A protein surface where exposed strands run beside a helix poses a mixed chemical problem. Backbone groups need hydrogen-bond partners, nonpolar patches need cover, and charged side chains are costly to pull out of water. Here that surface belongs to an archaeal sulfurtransferase of the TusA family, and the binder is a 122-residue nanobody. However believable they seem, all structures and binding effects described here are computed, not measured.

Target sequence: MSEVEIPKVGRITVDTVVDCSGMVCPRPQLEVKKAAIHLKPGEVAEVILTNPASVETVPKILQKTGCTLLGYIKEQGTFKLYFRKESITIR

Starting nanobody: QVQLQESGGGLVQAGGSLRLSCTTSGFDSSGYTISWFRQAPGEEREFVGAINWFNDKTYYADSVKGRFTISRDNAKNTFYLQMNSLKTEDTAVYYCAAGEFVGLKERYYKYWGQGTQVTVSS

Predicted starting complex, target first:
Amino acid sequence: MSEVEIPKVGRITVDTVVDCSGMVCPRPQLEVKKAAIHLKPGEVAEVILTNPASVETVPKILQKTGCTLLGYIKEQGTFKLYFRKESITIR
Amino acid sequence: QVQLQESGGGLVQAGGSLRLSCTTSGFDSSGYTISWFRQAPGEEREFVGAINWFNDKTYYADSVKGRFTISRDNAKNTFYLQMNSLKTEDTAVYYCAAGEFVGLKERYYKYWGQGTQVTVSS
């Protein structure tokens, strides 16, 4: 749970998990916002999604909350997105 | 007002088993992940495991994976930590905590129980 290997990104350490498996819009967006607010700069969250529409919308929410999408892994209908809270908000 | 209360701690020999309970009250369990932490003397609270509020998926620290199991009752107000194959290194005060997502550090959790002592003797 603490470290994960992301293809072409490398090994990263995960500080929290936002598991949105089985959720449909707009619940994953709400959960991601809550997590992003609690993250300190430099901390990484793993976001687990099973709704393809959420894979498109969640990164947009992350950008508004000052987070950078580091990469993702797709596993049998599950998408795991990895994002990091930045020191300053990025436009 | 939110209340969490652990119970079930005690003295057990290495290799033995023990089940802890965490009873919750004063909040709708919808939206709150329940996690277990432990703290040995002189150390920080260490993440043990969690159960996700939405889908009941469980998460465990590597040091306890395969030995500990988290579950909850049908009323969703009591949570259990089943501890098997206990080791002396598992000796600690065990806490349950409530937060909005699975966090690996204590600062992610707003509500905490008082703790229950687990002592594993060799």

Numbering runs sequentially along each chain and follows no antibody scheme. Each round makes one swap in the baseline, the best design so far. CDR2 and CDR3 are two of the nanobody's binding loops.

## Round 1

Problem: Binder Asn55, in CDR2, hydrogen-bonds to target Asp19. What does swapping Asn55 to His do?

Solution: The swap is predicted to be harmless, and the baseline stays. His55 makes no lasting target contact, and nearby binder residues lose some packing. The hydrogen bond from position 55 appears dispensable.

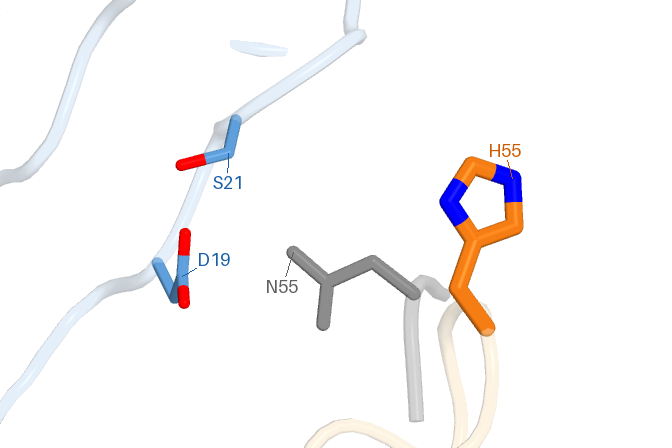
Asn55 to His, with the old side chain in gray, the new one in orange, and target Asp19 and Ser21 in blue. The close-ups each come from a single predicted structure, whose polar contacts are dashed; the discussion ignores those that don't recur across predictions.

## Round 2

Problem: In CDR3, binder Phe101 rests against Ala35 and His38 of the target helix. How does Phe101 to Leu fare?

Solution: Predicted binding is about the same, so Phe101 remains. Leucine reaches both helix residues, while binder Glu100 gains contact with target Lys34. A smaller hydrophobic group seems adequate in this setting.

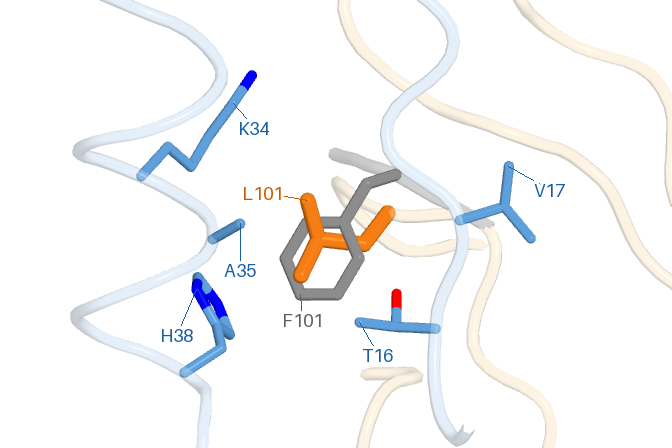
Phe101 to Leu beside target Lys34, Ala35 and His38.

## Round 3

Problem: Binder Phe54, in CDR2, covers Gly22 and Met23 in a target loop. What follows from Phe54 to Ser?

Solution: The variant is predicted to bind about as well, and the baseline is unchanged. Serine only grazes target Asp19 and Met23, which suggests that the ring's packing contributes little here.

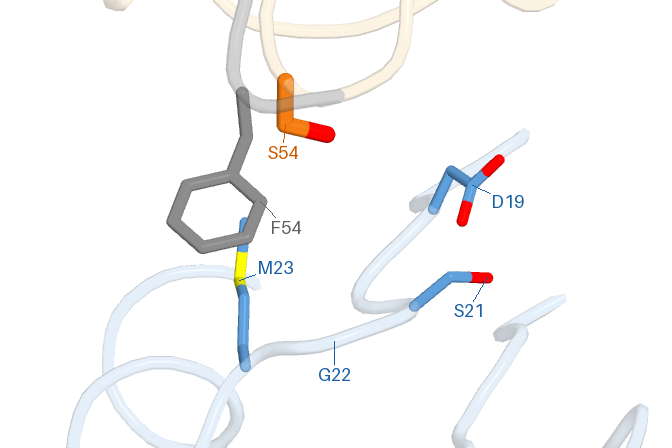
Phe54 to Ser near target Asp19, Gly22 and Met23.

## Round 4

Problem: Binder Asn55 still offers its amide to target Asp19. What is the effect of Asn55 to Asp?

Solution: This swap is predicted to be harmful and is dropped. The modelled complex has no reliable arrangement, so its contacts cannot be read. Repulsion between the new carboxylate and target Asp19 is a plausible cause, since histidine gives up the same hydrogen bond without penalty.

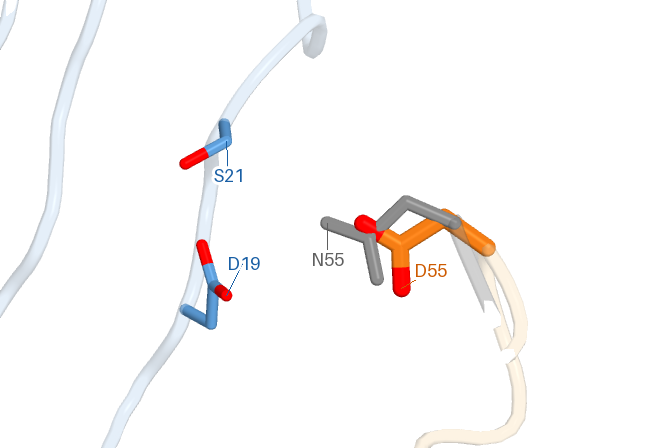
Asn55 to Asp with target Asp19 and Ser21.

## Round 5

Problem: Asn55 to Arg replaces the same binder partner of target Asp19 with a positive side chain. How does binding respond?

Solution: Little change is predicted, and Asn55 stays. Arginine forms no salt bridge and merely brushes target Gly22. An opposite charge probably helps only when the geometry lets it pair.

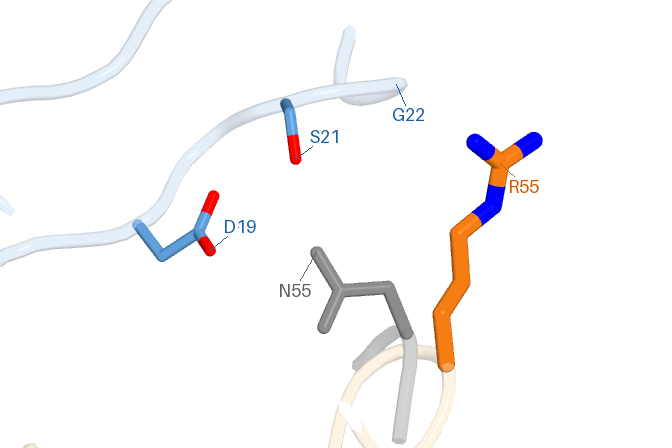
Asn55 to Arg near target Asp19, Ser21 and Gly22.

## Round 6

Problem: Binder Leu104, in CDR3, touches target Met1 and Asp15 and shares a backbone hydrogen bond with the latter. What does Leu104 to Tyr do?

Solution: The variant is predicted to bind far better and becomes the baseline. Tyrosine keeps those contacts and adds target Ser2, Val14 and Val17. Its broad ring probably covers the strand surface more fully, outweighing a few contacts lost elsewhere.

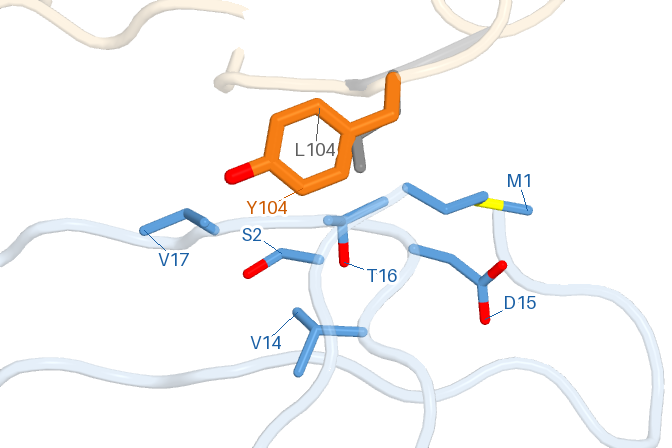
Leu104 to Tyr among target Met1, Ser2, Val14, Asp15 and Val17.

## Round 7

Problem: Binder Glu100, in CDR3, only skims target Glu31, Lys34 and His38. What comes of shortening it, Glu100 to Asp?

Solution: The swap is predicted to be helpful and is carried forward. Asp100 settles against target Lys34. Binder Phe101 trades target Thr16 for Val18 and Lys34, and the backbone of binder Val102 gains a hydrogen bond to target Thr16. With charge unchanged, the benefit likely comes from a better-seated loop.

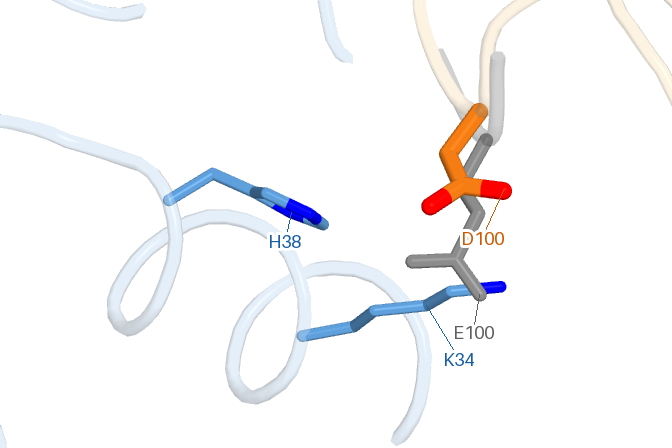
Glu100 to Asp beside target Lys34 and His38.

## Round 8

Problem: Binder Tyr59, in CDR2, lies against target Val17 and Asp19 and hydrogen-bonds to the latter. How does Tyr59 to Thr compare?

Solution: It is predicted to bind far worse, so Tyr59 stays. Threonine has no steady hold on the target, and binder Asn52 loses its hydrogen bond to the backbone of target Asp19. Although threonine also carries a hydroxyl, it is presumably too short to span the gap.

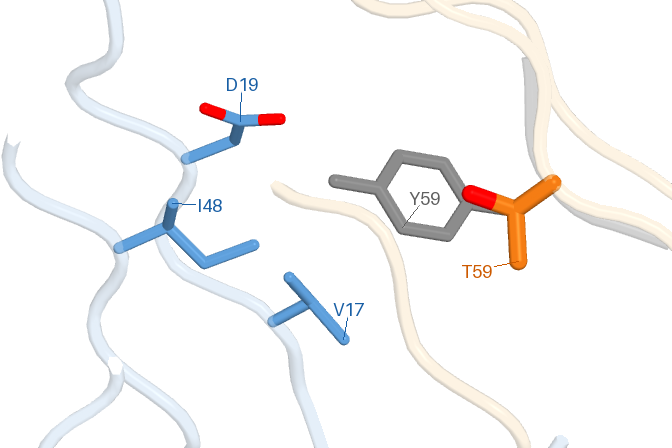
Tyr59 to Thr with target Val17, Asp19 and Ile48.

## Round 9

Problem: Binder Val102, in CDR3, hydrogen-bonds through its backbone to target Thr16 and Val17 and also presses against Val17. What happens with Val102 to Thr?

Solution: This change is predicted to be harmful and is set aside. The backbone bonds survive, but packing against target Val17 disappears and several CDR2 contacts go, despite new contacts elsewhere. Threonine has nearly valine's shape, so the likely trouble is a polar hydroxyl facing a nonpolar patch.

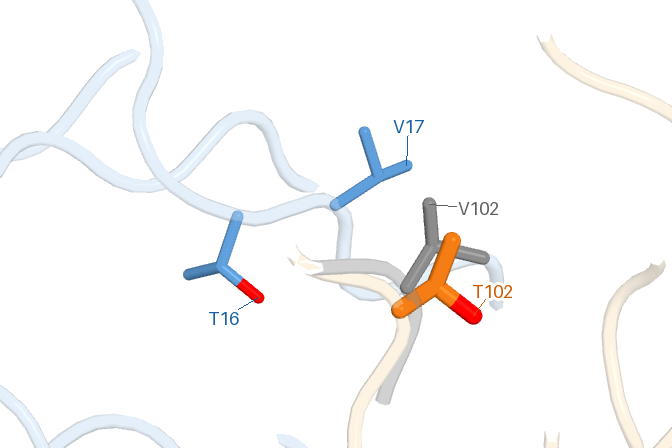
Val102 to Thr alongside target Thr16 and Val17.

## Round 10

Problem: Binder Phe54 continues to cover target Gly22 and Met23. What does Phe54 to Val bring?

Solution: Worse binding is predicted, and Phe54 is retained. Valine touches target Asp19 instead, while binder Asn52, Asn55 and Tyr59 lose hydrogen bonds to target Asp19 or Ser21. Since serine is tolerated in round 3, ring loss alone is an unlikely explanation. Valine's branching may disturb CDR2, or this baseline may be more sensitive.

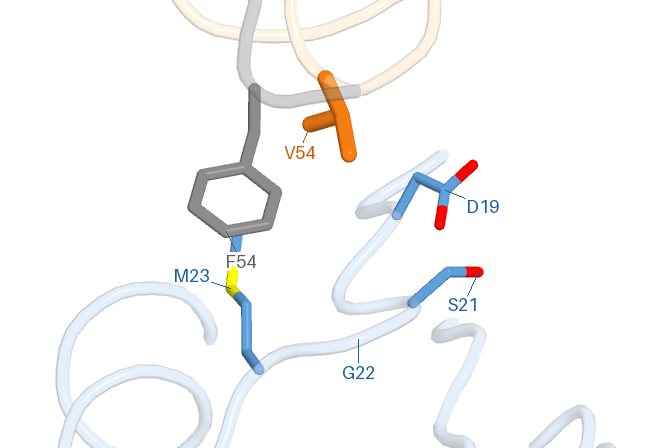
Phe54 to Val near target Asp19, Ser21, Gly22 and Met23.

## Round 11

Problem: Binder Tyr104 spreads over target Met1, Ser2, Val14, Asp15 and Val17. What is the result of Tyr104 to Asn?

Solution: The swap is predicted to be very harmful, and the baseline holds. Asparagine keeps the backbone bond to target Asp15 but no longer reaches Ser2, Val14 or Val17. A small polar amide probably cannot replace a ring over the two valines, even with other binder residues gaining contact with target Met1.

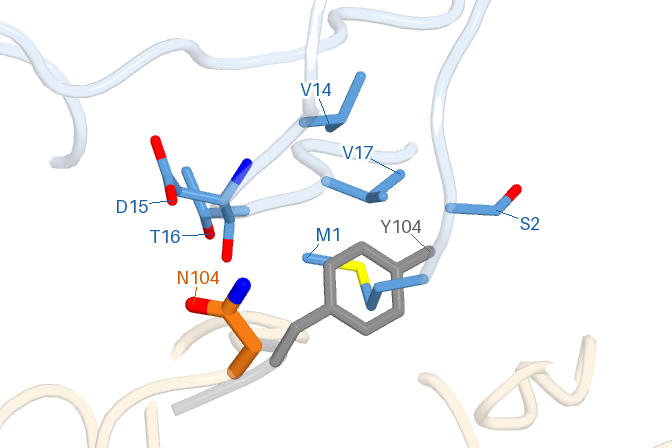
Tyr104 to Asn among target Met1, Ser2, Val14, Asp15 and Val17.

## Round 12

Problem: On that same target patch, Tyr104 to Phe removes only the binder residue's hydroxyl. Does it matter?

Solution: The variant is predicted to bind worse, so tyrosine stays. Phenylalanine preserves most contacts, losing target Ser2 and adding Thr16. The hydroxyl may supply useful reach or suit the patch's polar rim, although no specific hydrogen bond accounts for its effect.

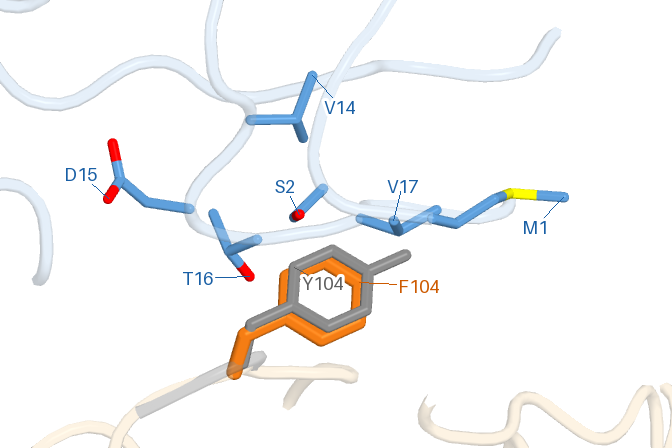
Tyr104 to Phe with target Met1, Ser2 and Val14 through Val17.

## Round 13

Problem: Binder Val102 sits against target Val17, with backbone bonds to that strand. How does Val102 to Ile fare?

Solution: The extra carbon is predicted to be harmless but brings no clear gain, and valine remains. All the contacts persist. Isoleucine likely fits because it is also nonpolar and branched at the beta carbon, a shape that favors an extended backbone.

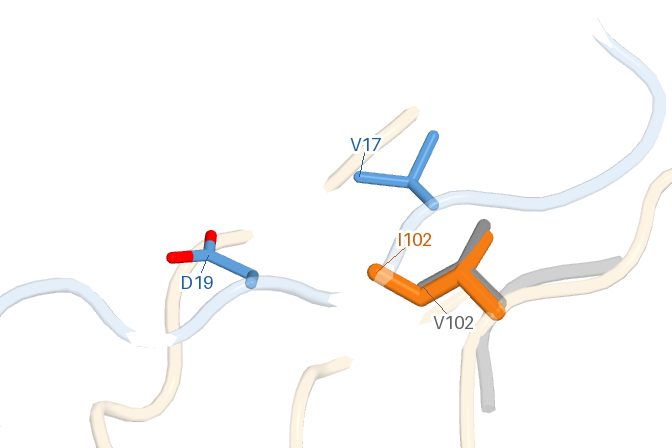
Val102 to Ile beside target Val17 and Asp19.

## Round 14

Problem: Binder Phe101 now contacts target Val18, Lys34, Ala35 and His38. What does Phe101 to Leu do on this baseline?

Solution: Here it is predicted to bind far worse and is discarded. Leucine reaches only target Ala35 and His38, and CDR2 loses contacts too. The baseline has changed at positions 100 and 104 since round 2, and the ring now seems to fill a space that leucine cannot. Tolerance of a swap can depend on its neighbors.

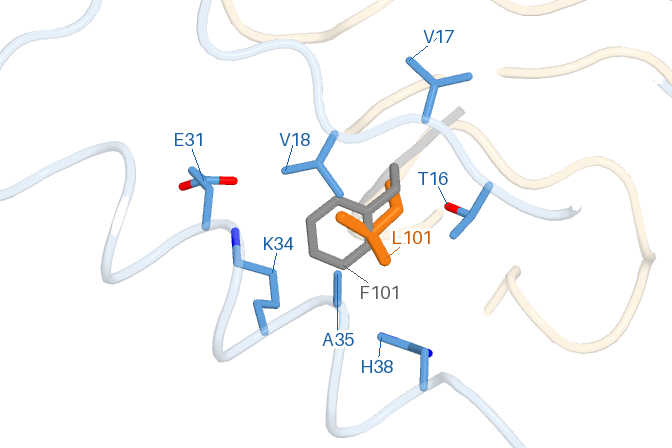
Phe101 to Leu among target Val18, Lys34, Ala35 and His38.

## Round 15

Problem: Binder Tyr108, in CDR3, leans on target Asp15 and Thr16 and hydrogen-bonds to Glu43. What follows from Tyr108 to Met?

Solution: Methionine is predicted to be helpful and joins the baseline. It keeps the packing and gives up the hydrogen bond, while binder Lys105 gains a salt bridge to target Glu43. The flexible side chain may make room for this charged pair, though the same bridge appears in round 9 without a net benefit.

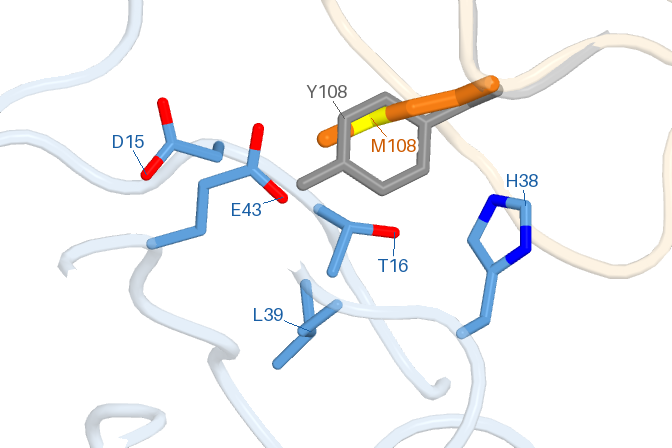
Tyr108 to Met near target Asp15, Thr16 and Glu43.

## Round 16

Problem: Binder Val102 retains its backbone bonds and its contact with target Val17. What is the effect of Val102 to Leu?

Solution: Much worse binding is predicted, so valine is kept. Leucine's own contacts match valine's and do not explain the drop. Nearby, however, binder Asp100 leaves target Lys34, and binder Phe101 trades target Val18 for His38. Given that isoleucine is tolerated, branching farther from the backbone may be what displaces the loop.

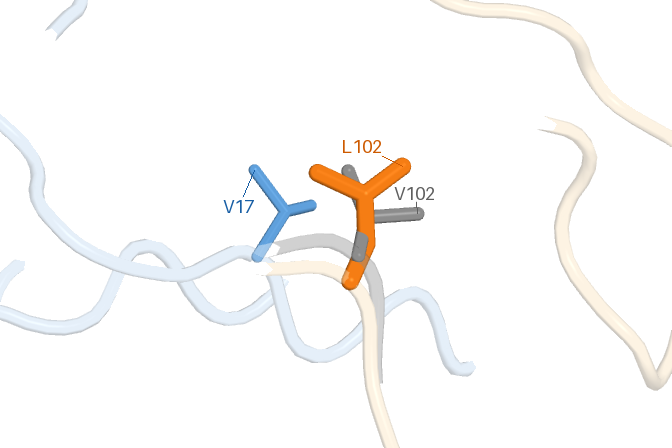
Val102 to Leu next to target Val17.

## Round 17

Problem: Binder Phe101 lies among target Val18, Lys34 and Ala35. How does Phe101 to Gly compare?

Solution: The swap is predicted to be severely harmful and is not kept. Glycine makes only faint contact with target Val17. Removing the side chain probably leaves a gap between strand and helix and may also loosen CDR3.

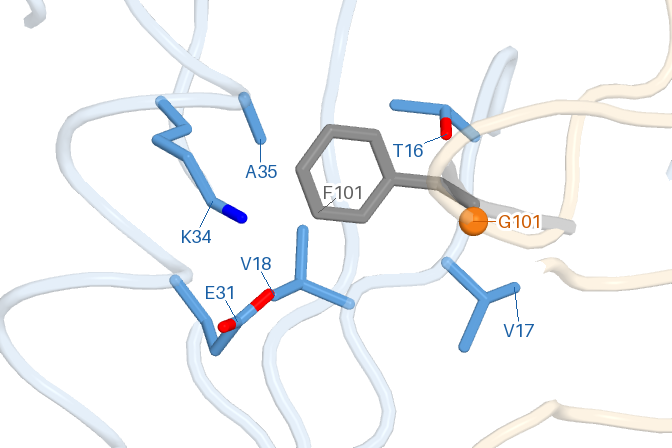
Phe101 to Gly with target Val17, Val18, Lys34 and Ala35.

## What the predictions favor

The best design overall carries Glu100 to Asp, Leu104 to Tyr and Tyr108 to Met. It is predicted to bind far better than the start, and its interface is modelled with confidence.

Final nanobody: QVQLQESGGGLVQAGGSLRLSCTTSGFDSSGYTISWFRQAPGEEREFVGAINWFNDKTYYADSVKGRFTISRDNAKNTFYLQMNSLKTEDTAVYYCAAGDFVGYKERMYKYWGQGTQVTVSS

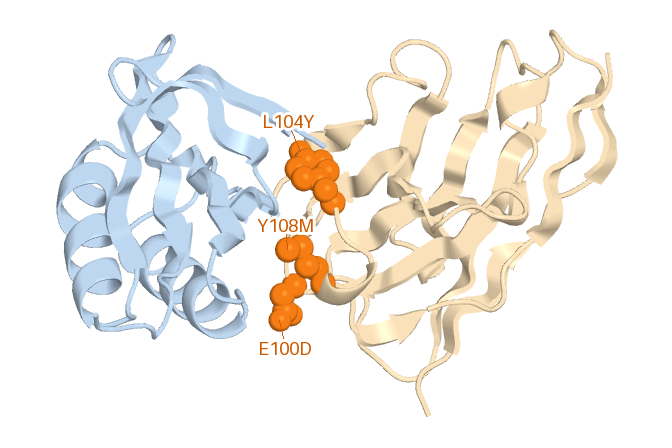
The final complex, with the target in pale blue, the binder in pale orange and the side chains that differ from the start as orange spheres.

The predictions favor a CDR3 that pairs its backbone with the target from Asp15 to Val17 and surrounds those bonds with closely fitted side chains. Binder position 101 calls for a large hydrophobic ring between strand and helix. Position 102 suits a nonpolar, beta-branched residue, valine or isoleucine, and position 104 does best with tyrosine, hydroxyl included. Aspartate is preferred to glutamate at 100 and methionine to tyrosine at 108, with binder Lys105 and Arg107 forming salt bridges to target Glu43.

In CDR2, the predictions favor tyrosine at 59, long enough to reach target Val17 and Asp19. Binder positions 54 and 55 are more forgiving, at least in the starting design. The choices to avoid are valine at 54, a negative charge at 55, small side chains at 59, 101 or 104, and threonine or leucine at 102. A swap that looks harmless on one baseline, such as leucine at 101, needs checking again once its neighbors change.